Engineer: The target is a STAS domain-containing protein from Streptomycetaceae: MKAETVRAGDALVCSFTGDMVLDSEPVAARALDAALVRRPALLAVDLAGVELFTCTGLNLLLAARRRALDIGIPLVLVAPSGRTLRVLELTGTAALFPVHPTVEDALRHRPLPAPRPDGG

The starting design is a 72-residue minibinder: SEAEFDAMERGLRRFVRELAREVAENLPGISKDRLREIIEVAINLFAEDNPNFDDELFRAARQEVEEFIAEQ

Predicted starting complex, target first:
Amino acid sequence: MKAETVRAGDALVCSFTGDMVLDSEPVAARALDAALVRRPALLAVDLAGVELFTCTGLNLLLAARRRALDIGIPLVLVAPSGRTLRVLELTGTAALFPVHPTVEDALRHRPLPAPRPDGG
Amino acid sequence: SEAEFDAMERGLRRFVRELAREVAENLPGISKDRLREIIEVAINLFAEDNPNFDDELFRAARQEVEEFIAEQ
């Protein structure tokens, strides 16, 4: 697993290459945490390079989303594979993540600062 | 080997518990039945990518979900 974070204006793009498995969890978790402490206006998680996506990947995304919500940072996914989308859909978590086909699309369609969940 | 299986089982149990926690925290008010369903799907998807994932590992993962739910 390799993680690269680049700035795009006031957004950060965290790009991952390799498998999101238990062995790579510390690398991915630290990259997402480091990006969130920088408090970007948007965190785009680029999954284009992620081929194997397991329950480890789901856990990482859910943890990142929870932290992003806590500090008011919008978090979106970029280019998740069909398998990643399948995992999100089957687990009922797909609605938690806005998805974009490219980084450019994510930056063009920036969400407003994350709204407070209504009632729950 | 026995050592490899034991390490894989411990890792799987820890992971299942962590996933259950994150799902519950991201979906407040989720029912226990729905949580079981979600984790079962995740286990099956994990097993599809691991040809050595056998019935003993399935049993271990399911047991961990029940232990997590019992503690909630």

Analyst: Everything said here about structures and binding comes from computational prediction, with nothing measured.

Engineer: Does L19M, in the binder's first helix, favour or disfavour binding to the target?

Analyst: The starting design, our parent until a candidate beats it, cannot be placed reliably on the target, so L19 has no assignable contacts. The swap is predicted to do neither. Methionine keeps the position hydrophobic, and the placement stays uncertain.

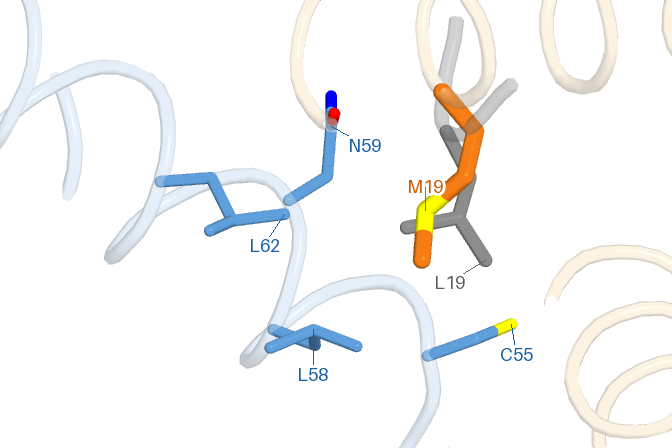
L19M is shown with the old side chain in gray, the new one in orange, and target residues C55, L58, N59 and L62 in blue. In every panel, a dashed line is a polar contact in that particular model; only those that persist from model to model count as bonds in the text.

Engineer: Does D49K, in the second helix, make it bind better?

Analyst: D49's partners are unknown too. No, predicted binding is worse. The swap reverses a charge, but this candidate also lacks a dependable pose, so no contact explains the loss.

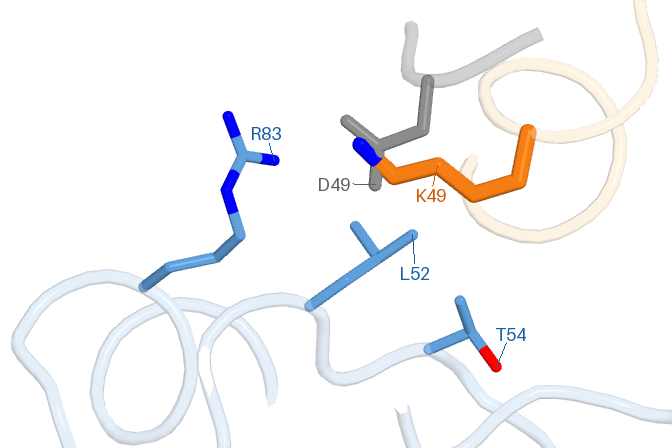
D49K is shown with target residues L52, T54 and R83.

Engineer: Rank V23D plus E25D, both in the first helix, against the parent.

Analyst: Neither original residue has established contacts. The parent is predicted to bind more strongly. The candidate's position is unresolved, though aspartate is a poor helix former and might unsettle the fold. Either swap could be responsible.

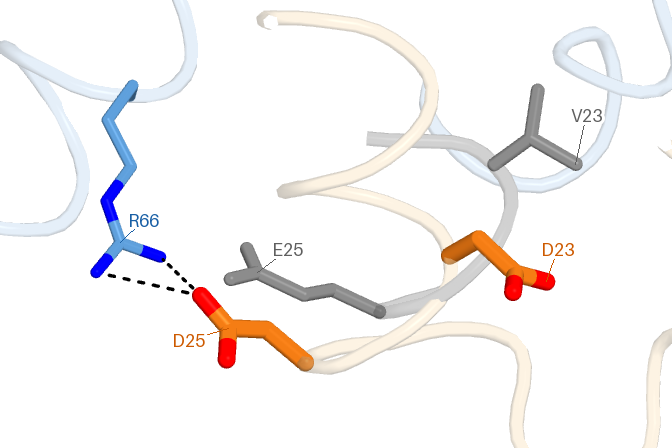
V23D and E25D are shown with target R66, the old binder overlaid on the new pose.

Engineer: With F15Y and E25Y in that same helix, does the binder hold on as well as before?

Analyst: What its F15 and E25 touch is unclear, but yes, it is expected to hold just as well. The tyrosines bring no settled binding mode, and the parent stays.

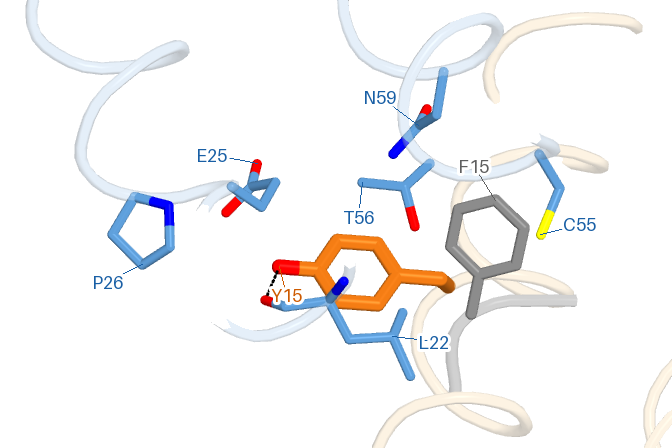
F15Y is shown with the target's L22, E25, P26, C55, T56 and N59.

Engineer: Comment on whether V41E, in the second helix, favours binding.

Analyst: V41 has no trustworthy contacts in this parent. The swap is predicted to disfavour binding. It puts a charge where a hydrophobic group was, which may be costly, but there is no reliable pose to confirm that.

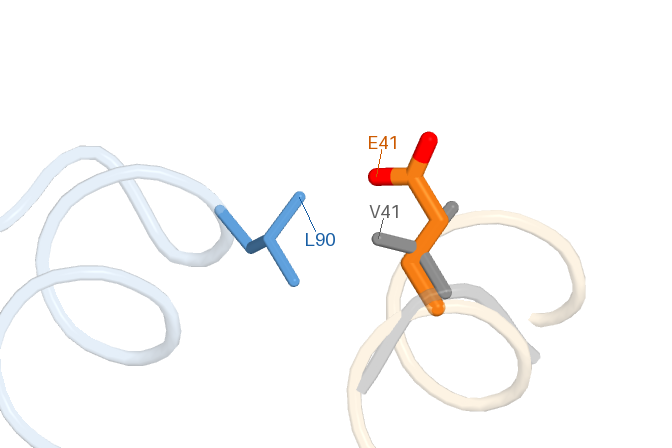
V41E is shown with target L90, the old binder overlaid on the new pose.

Engineer: Does N26W, at the end of the first helix, improve binding?

Analyst: N26 cannot be assigned a partner here. No, the candidate is modelled as binding worse. Tryptophan is much bulkier than asparagine, but with the placement still uncertain, the cause is open.

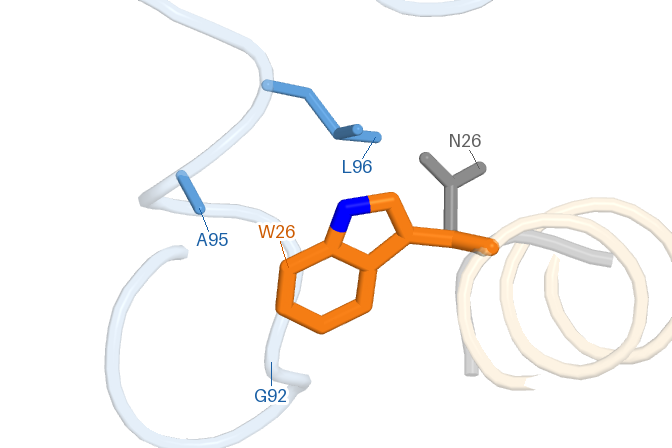
N26W is shown with target G92, A95 and L96, the old binder overlaid on the new pose.

Engineer: Which binds more strongly, the first-helix swap E25Q or the parent?

Analyst: The binder's E25 has no defined contacts, and the predictions make the two designs look equivalent. Removing the charge leaves the docking unresolved, so the swap is not kept.

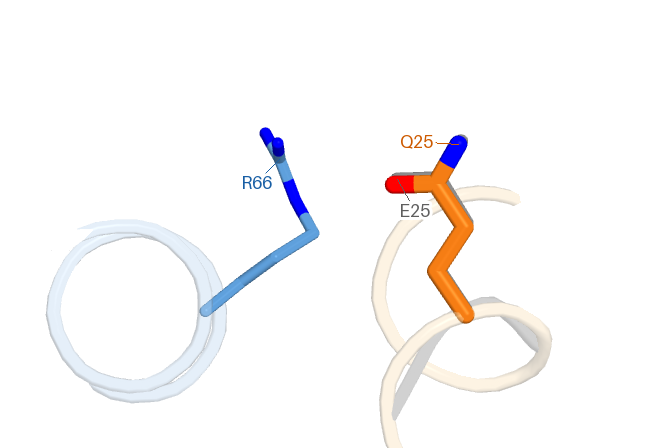
E25Q is shown with target R66.

Engineer: Does the L45Y candidate, changed in the second helix, hold on as well as the parent?

Analyst: L45's neighbours on the target are uncertain. No, it is expected to hold less well. Tyrosine adds a ring and a hydroxyl, but no dependable contacts show why that hurts.

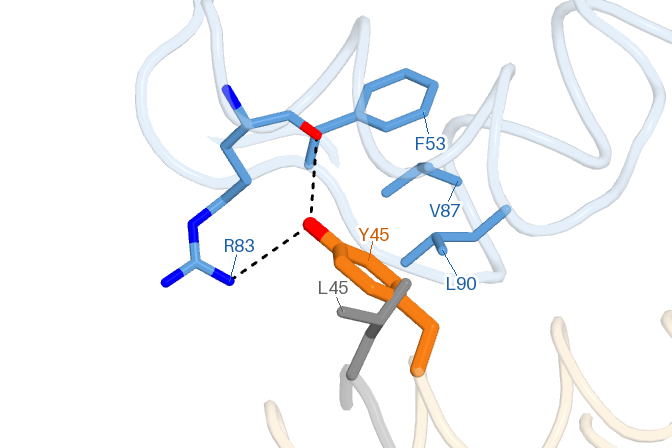
L45Y is shown with target F53, R83, V87 and L90.

Engineer: Does E22N, in the first helix, favour or disfavour binding?

Analyst: E22 has no reliable contacts to start from. The swap is predicted to favour binding greatly, and this candidate becomes the parent. The binder now takes a defined pose, with its N22 hydrogen bonding to target N59 and resting against target L62. A short, neutral amide probably suits this spot because it can both donate and accept hydrogen bonds without bringing a charge up against a leucine.

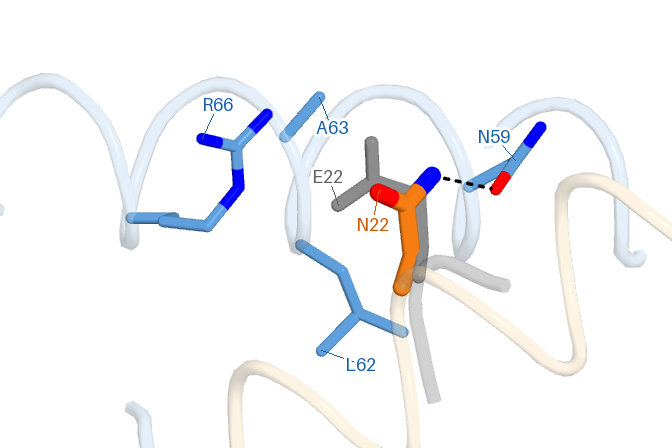
E22N is shown with target N59, L62, A63 and R66.

Engineer: In the new parent's second helix, I38 touches target T91 and A42 touches target C55. Do I38Y and A42I together make it bind better?

Analyst: No, predicted binding is far worse. Y38 reaches target T91 and G92, and I42 meets target C55, L58 and T91, but the binder's L45 loses its contacts with target C55 and L90. The larger side chains may wedge the helix out of position, though their effects cannot be separated. Gaining contacts locally can cost others nearby.

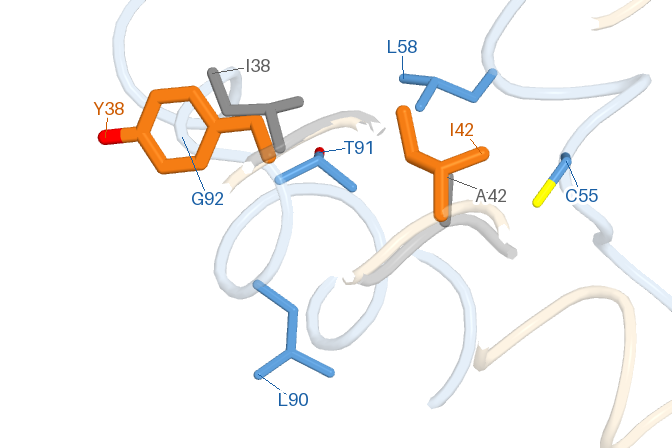
I38Y and A42I are shown with target C55, L58, L90, T91 and G92.

Engineer: V41, in the same helix, now lies against target L90. Rank V41A against the parent.

Analyst: The parent is computed to bind more strongly. A41 touches target T91 instead of L90. Alanine is probably too small to replace valine's hydrophobic contact with that leucine.

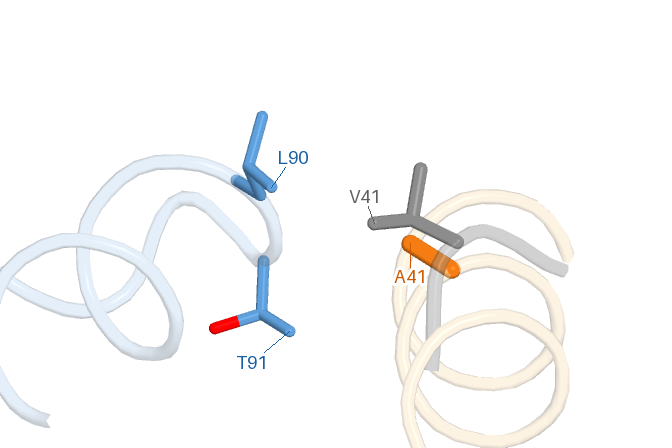
V41A is shown with target L90 and T91.

Engineer: If V41K replaces that valine beside target L90, does the binder hold on as well?

Analyst: No, its predicted hold is weaker. K41 only grazes L90, and the binder's L45 comes away from target C55. With glutamate, alanine and lysine all falling short, the position seems to want an uncharged side chain with some hydrophobic bulk.

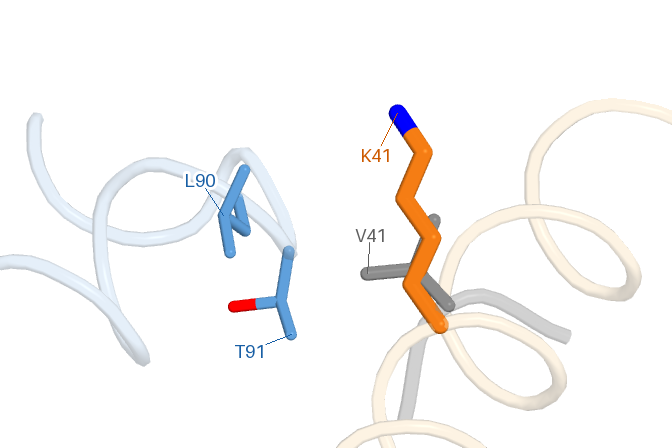
V41K is shown with target L90 and T91.

Engineer: The binder's E25 leans on target R66 from the first helix. Does E25R favour or disfavour binding?

Analyst: It is predicted to do neither, so the parent stays. R25 still lies against R66, now with like charges close together, and the binder's L45 loses touch with target C55. Those contacts don't explain the even result, but alongside E25Q it suggests that charge matters little here.

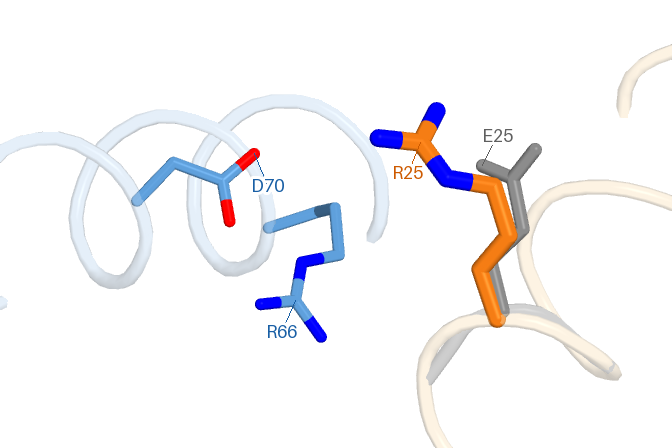
E25R is shown with target R66 and D70.

Engineer: First-helix N22 hydrogen bonds to target N59 and touches L62, while second-helix E48 forms a salt bridge with target R86. Does N22W with E48W improve binding?

Analyst: No, predicted binding drops sharply, and the binder no longer has a credible placement. Tryptophan can reproduce neither a compact amide nor a salt bridge. Losing N22 is a plausible cause, given what E22N does alone, but E48W may contribute.

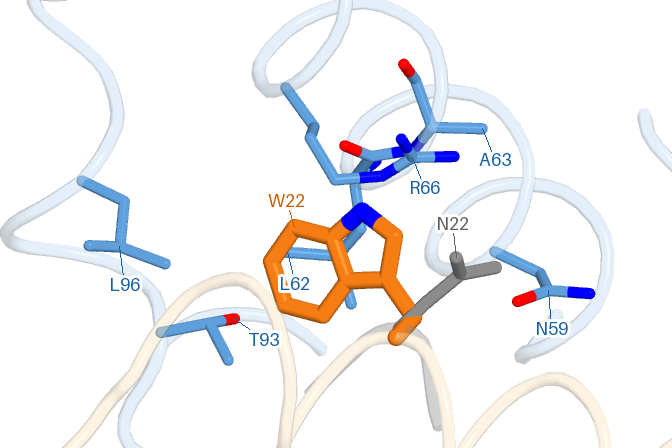
N22W is shown with target N59, L62, A63, R66, T93 and L96, the candidate overlaid on the earlier design's pose.

Engineer: F46, in the second helix, makes no consistent contact with the target. Which binds more strongly, F46M or the parent?

Analyst: The candidate appears far stronger in the predictions and becomes the parent. M46 settles against target C55. Elsewhere, the binder's E18 gains close contact with target N59, while its L45 gives up target L90. Flexible methionine probably fits against the cysteine in a way the rigid ring cannot, and may let the helices seat differently.

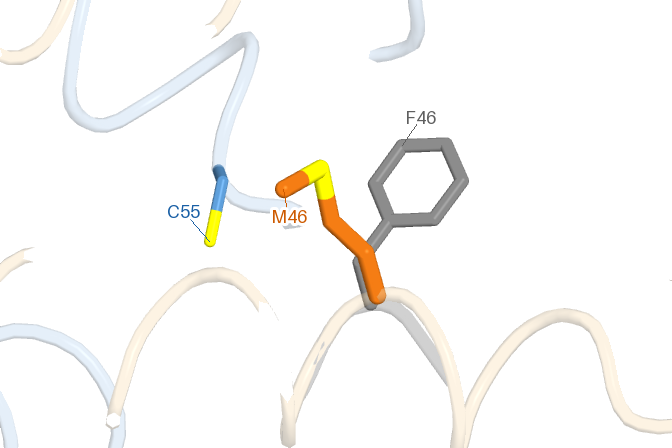
F46M is shown with target C55.

Engineer: First-helix E18 both touches and hydrogen bonds to target N59, and L27, in the binder's loop, touches target L96. With E18S and L27F, does it hold on as well?

Analyst: Yes, and it is expected to hold even better, so both swaps pass into the parent. S18 keeps the hydrogen bond to N59, F27 spans target T93 and L96, and the binder's N26 now meets L96 too. The ring may cover that patch more fully while serine supplies the bond with a shorter side chain, but neither swap can be credited alone.

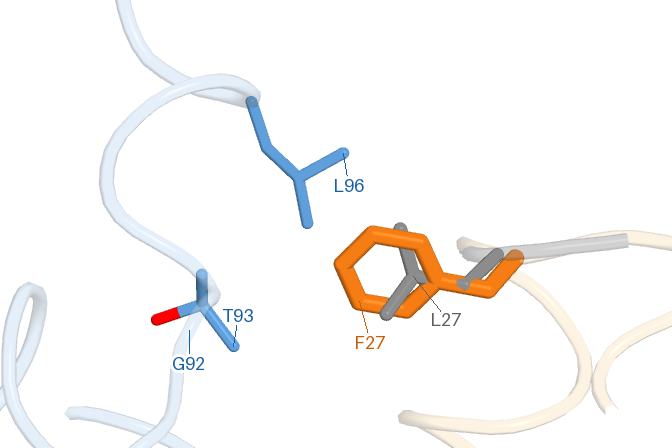
L27F is shown with target G92, T93 and L96.

Engineer: N26, ending the first helix, hydrogen bonds to target R65 and the backbone of L62, and nestles against L62 and L96. The loop's F27 covers target T93 and L96. Does N26M with F27Y favour binding?

Analyst: The pair is predicted to disfavour it heavily, and the pose becomes uncertain. Methionine lacks asparagine's hydrogen-bonding amide, and tyrosine adds a hydroxyl that may be hard to accommodate. A need for a small polar residue at binder position 26 would also fit N26W, although this candidate does not isolate it.

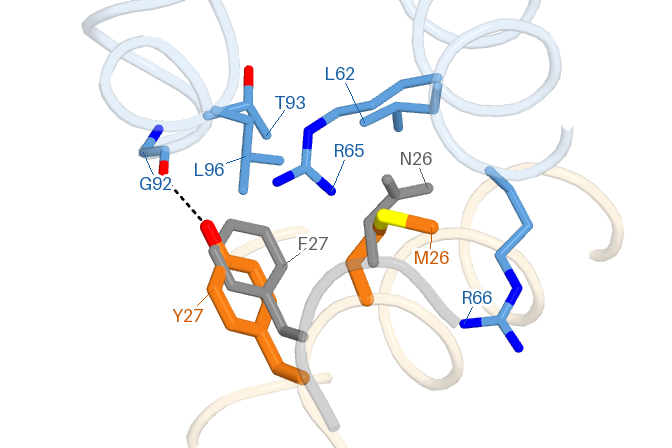
N26M and F27Y are shown with target L62, R65, R66, G92, T93 and L96.

Engineer: First-helix E25 touches target R66 and has a backbone hydrogen bond with it, and the loop's F27 still lies on target T93 and L96. Do E25Y and F27S make it bind better?

Analyst: No, modelled binding is worse. Y25 stays against R66 without the hydrogen bond, and S27 has no lasting contact with the target. Since binder position 25 tolerates several other changes, losing the loop's ring is the likelier cause, though that is an inference.

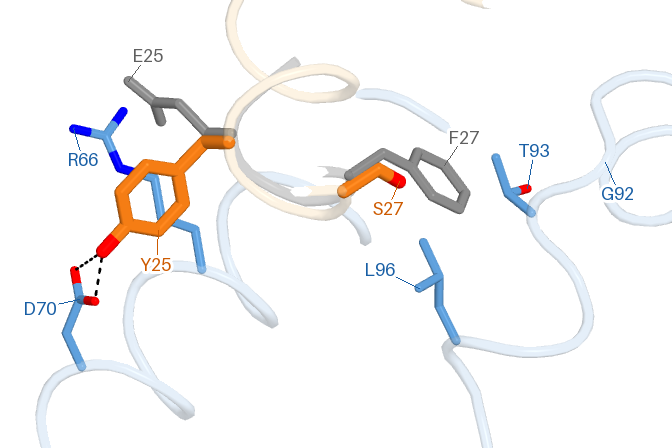
E25Y and F27S are shown with target R66, D70, G92, T93 and L96.

Engineer: Which design ranks best overall?

Analyst: The one carrying E18S, E22N, L27F and F46M. It is predicted to bind far better than the start, with a confidently modelled interface. Its sequence is: SEAEFDAMERGLRRFVRSLARNVAENFPGISKDRLREIIEVAINLMAEDNPNFDDELFRAARQEVEEFIAEQ

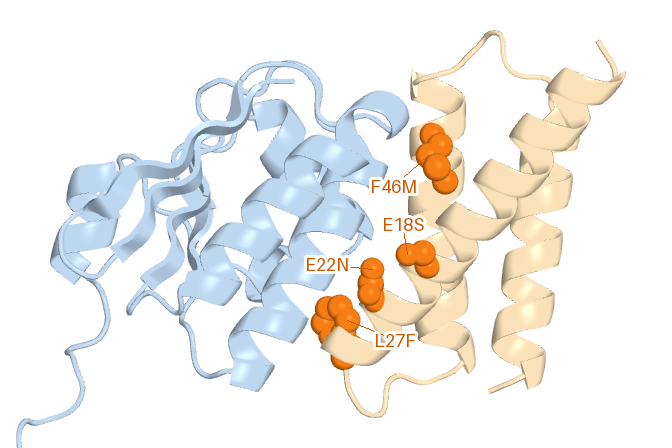
The whole final complex is shown with the target in pale blue, the binder in pale orange, and side chains that differ from the start as orange spheres.

Engineer: What does this target want from a binder?

Analyst: The predictions favour short, neutral hydrogen-bonding side chains surrounded by hydrophobic ones, on a mostly helical site. The binder's S18 and N22 bond to target N59, and its N26 bonds to target R65 and the L62 backbone. Beside them, the binder's F15 covers target C55, T56 and N59, and its L19 meets target L58 and N59. In the loop, F27 provides a hydrophobic ring against target T93 and L96.

On the second helix, they favour medium-sized hydrophobic residues: V41 against target L90 and T91, and L45 and a flexible M46 against target C55. The best-supported choices are the binder's N22 and M46, because each gives a large predicted gain as a single swap. Its position 25, beside target R66, is comparatively tolerant.

The predictions argue against a charge or alanine at binder position 41, tryptophan at 26, tyrosine at 45 and lysine at 49. Paired swaps, where blame is less certain, also warn against enlarging 38 and 42 together, placing aspartates at 23 and 25, replacing the asparagines at 22 or 26 with large hydrophobic residues, and making 27 more polar.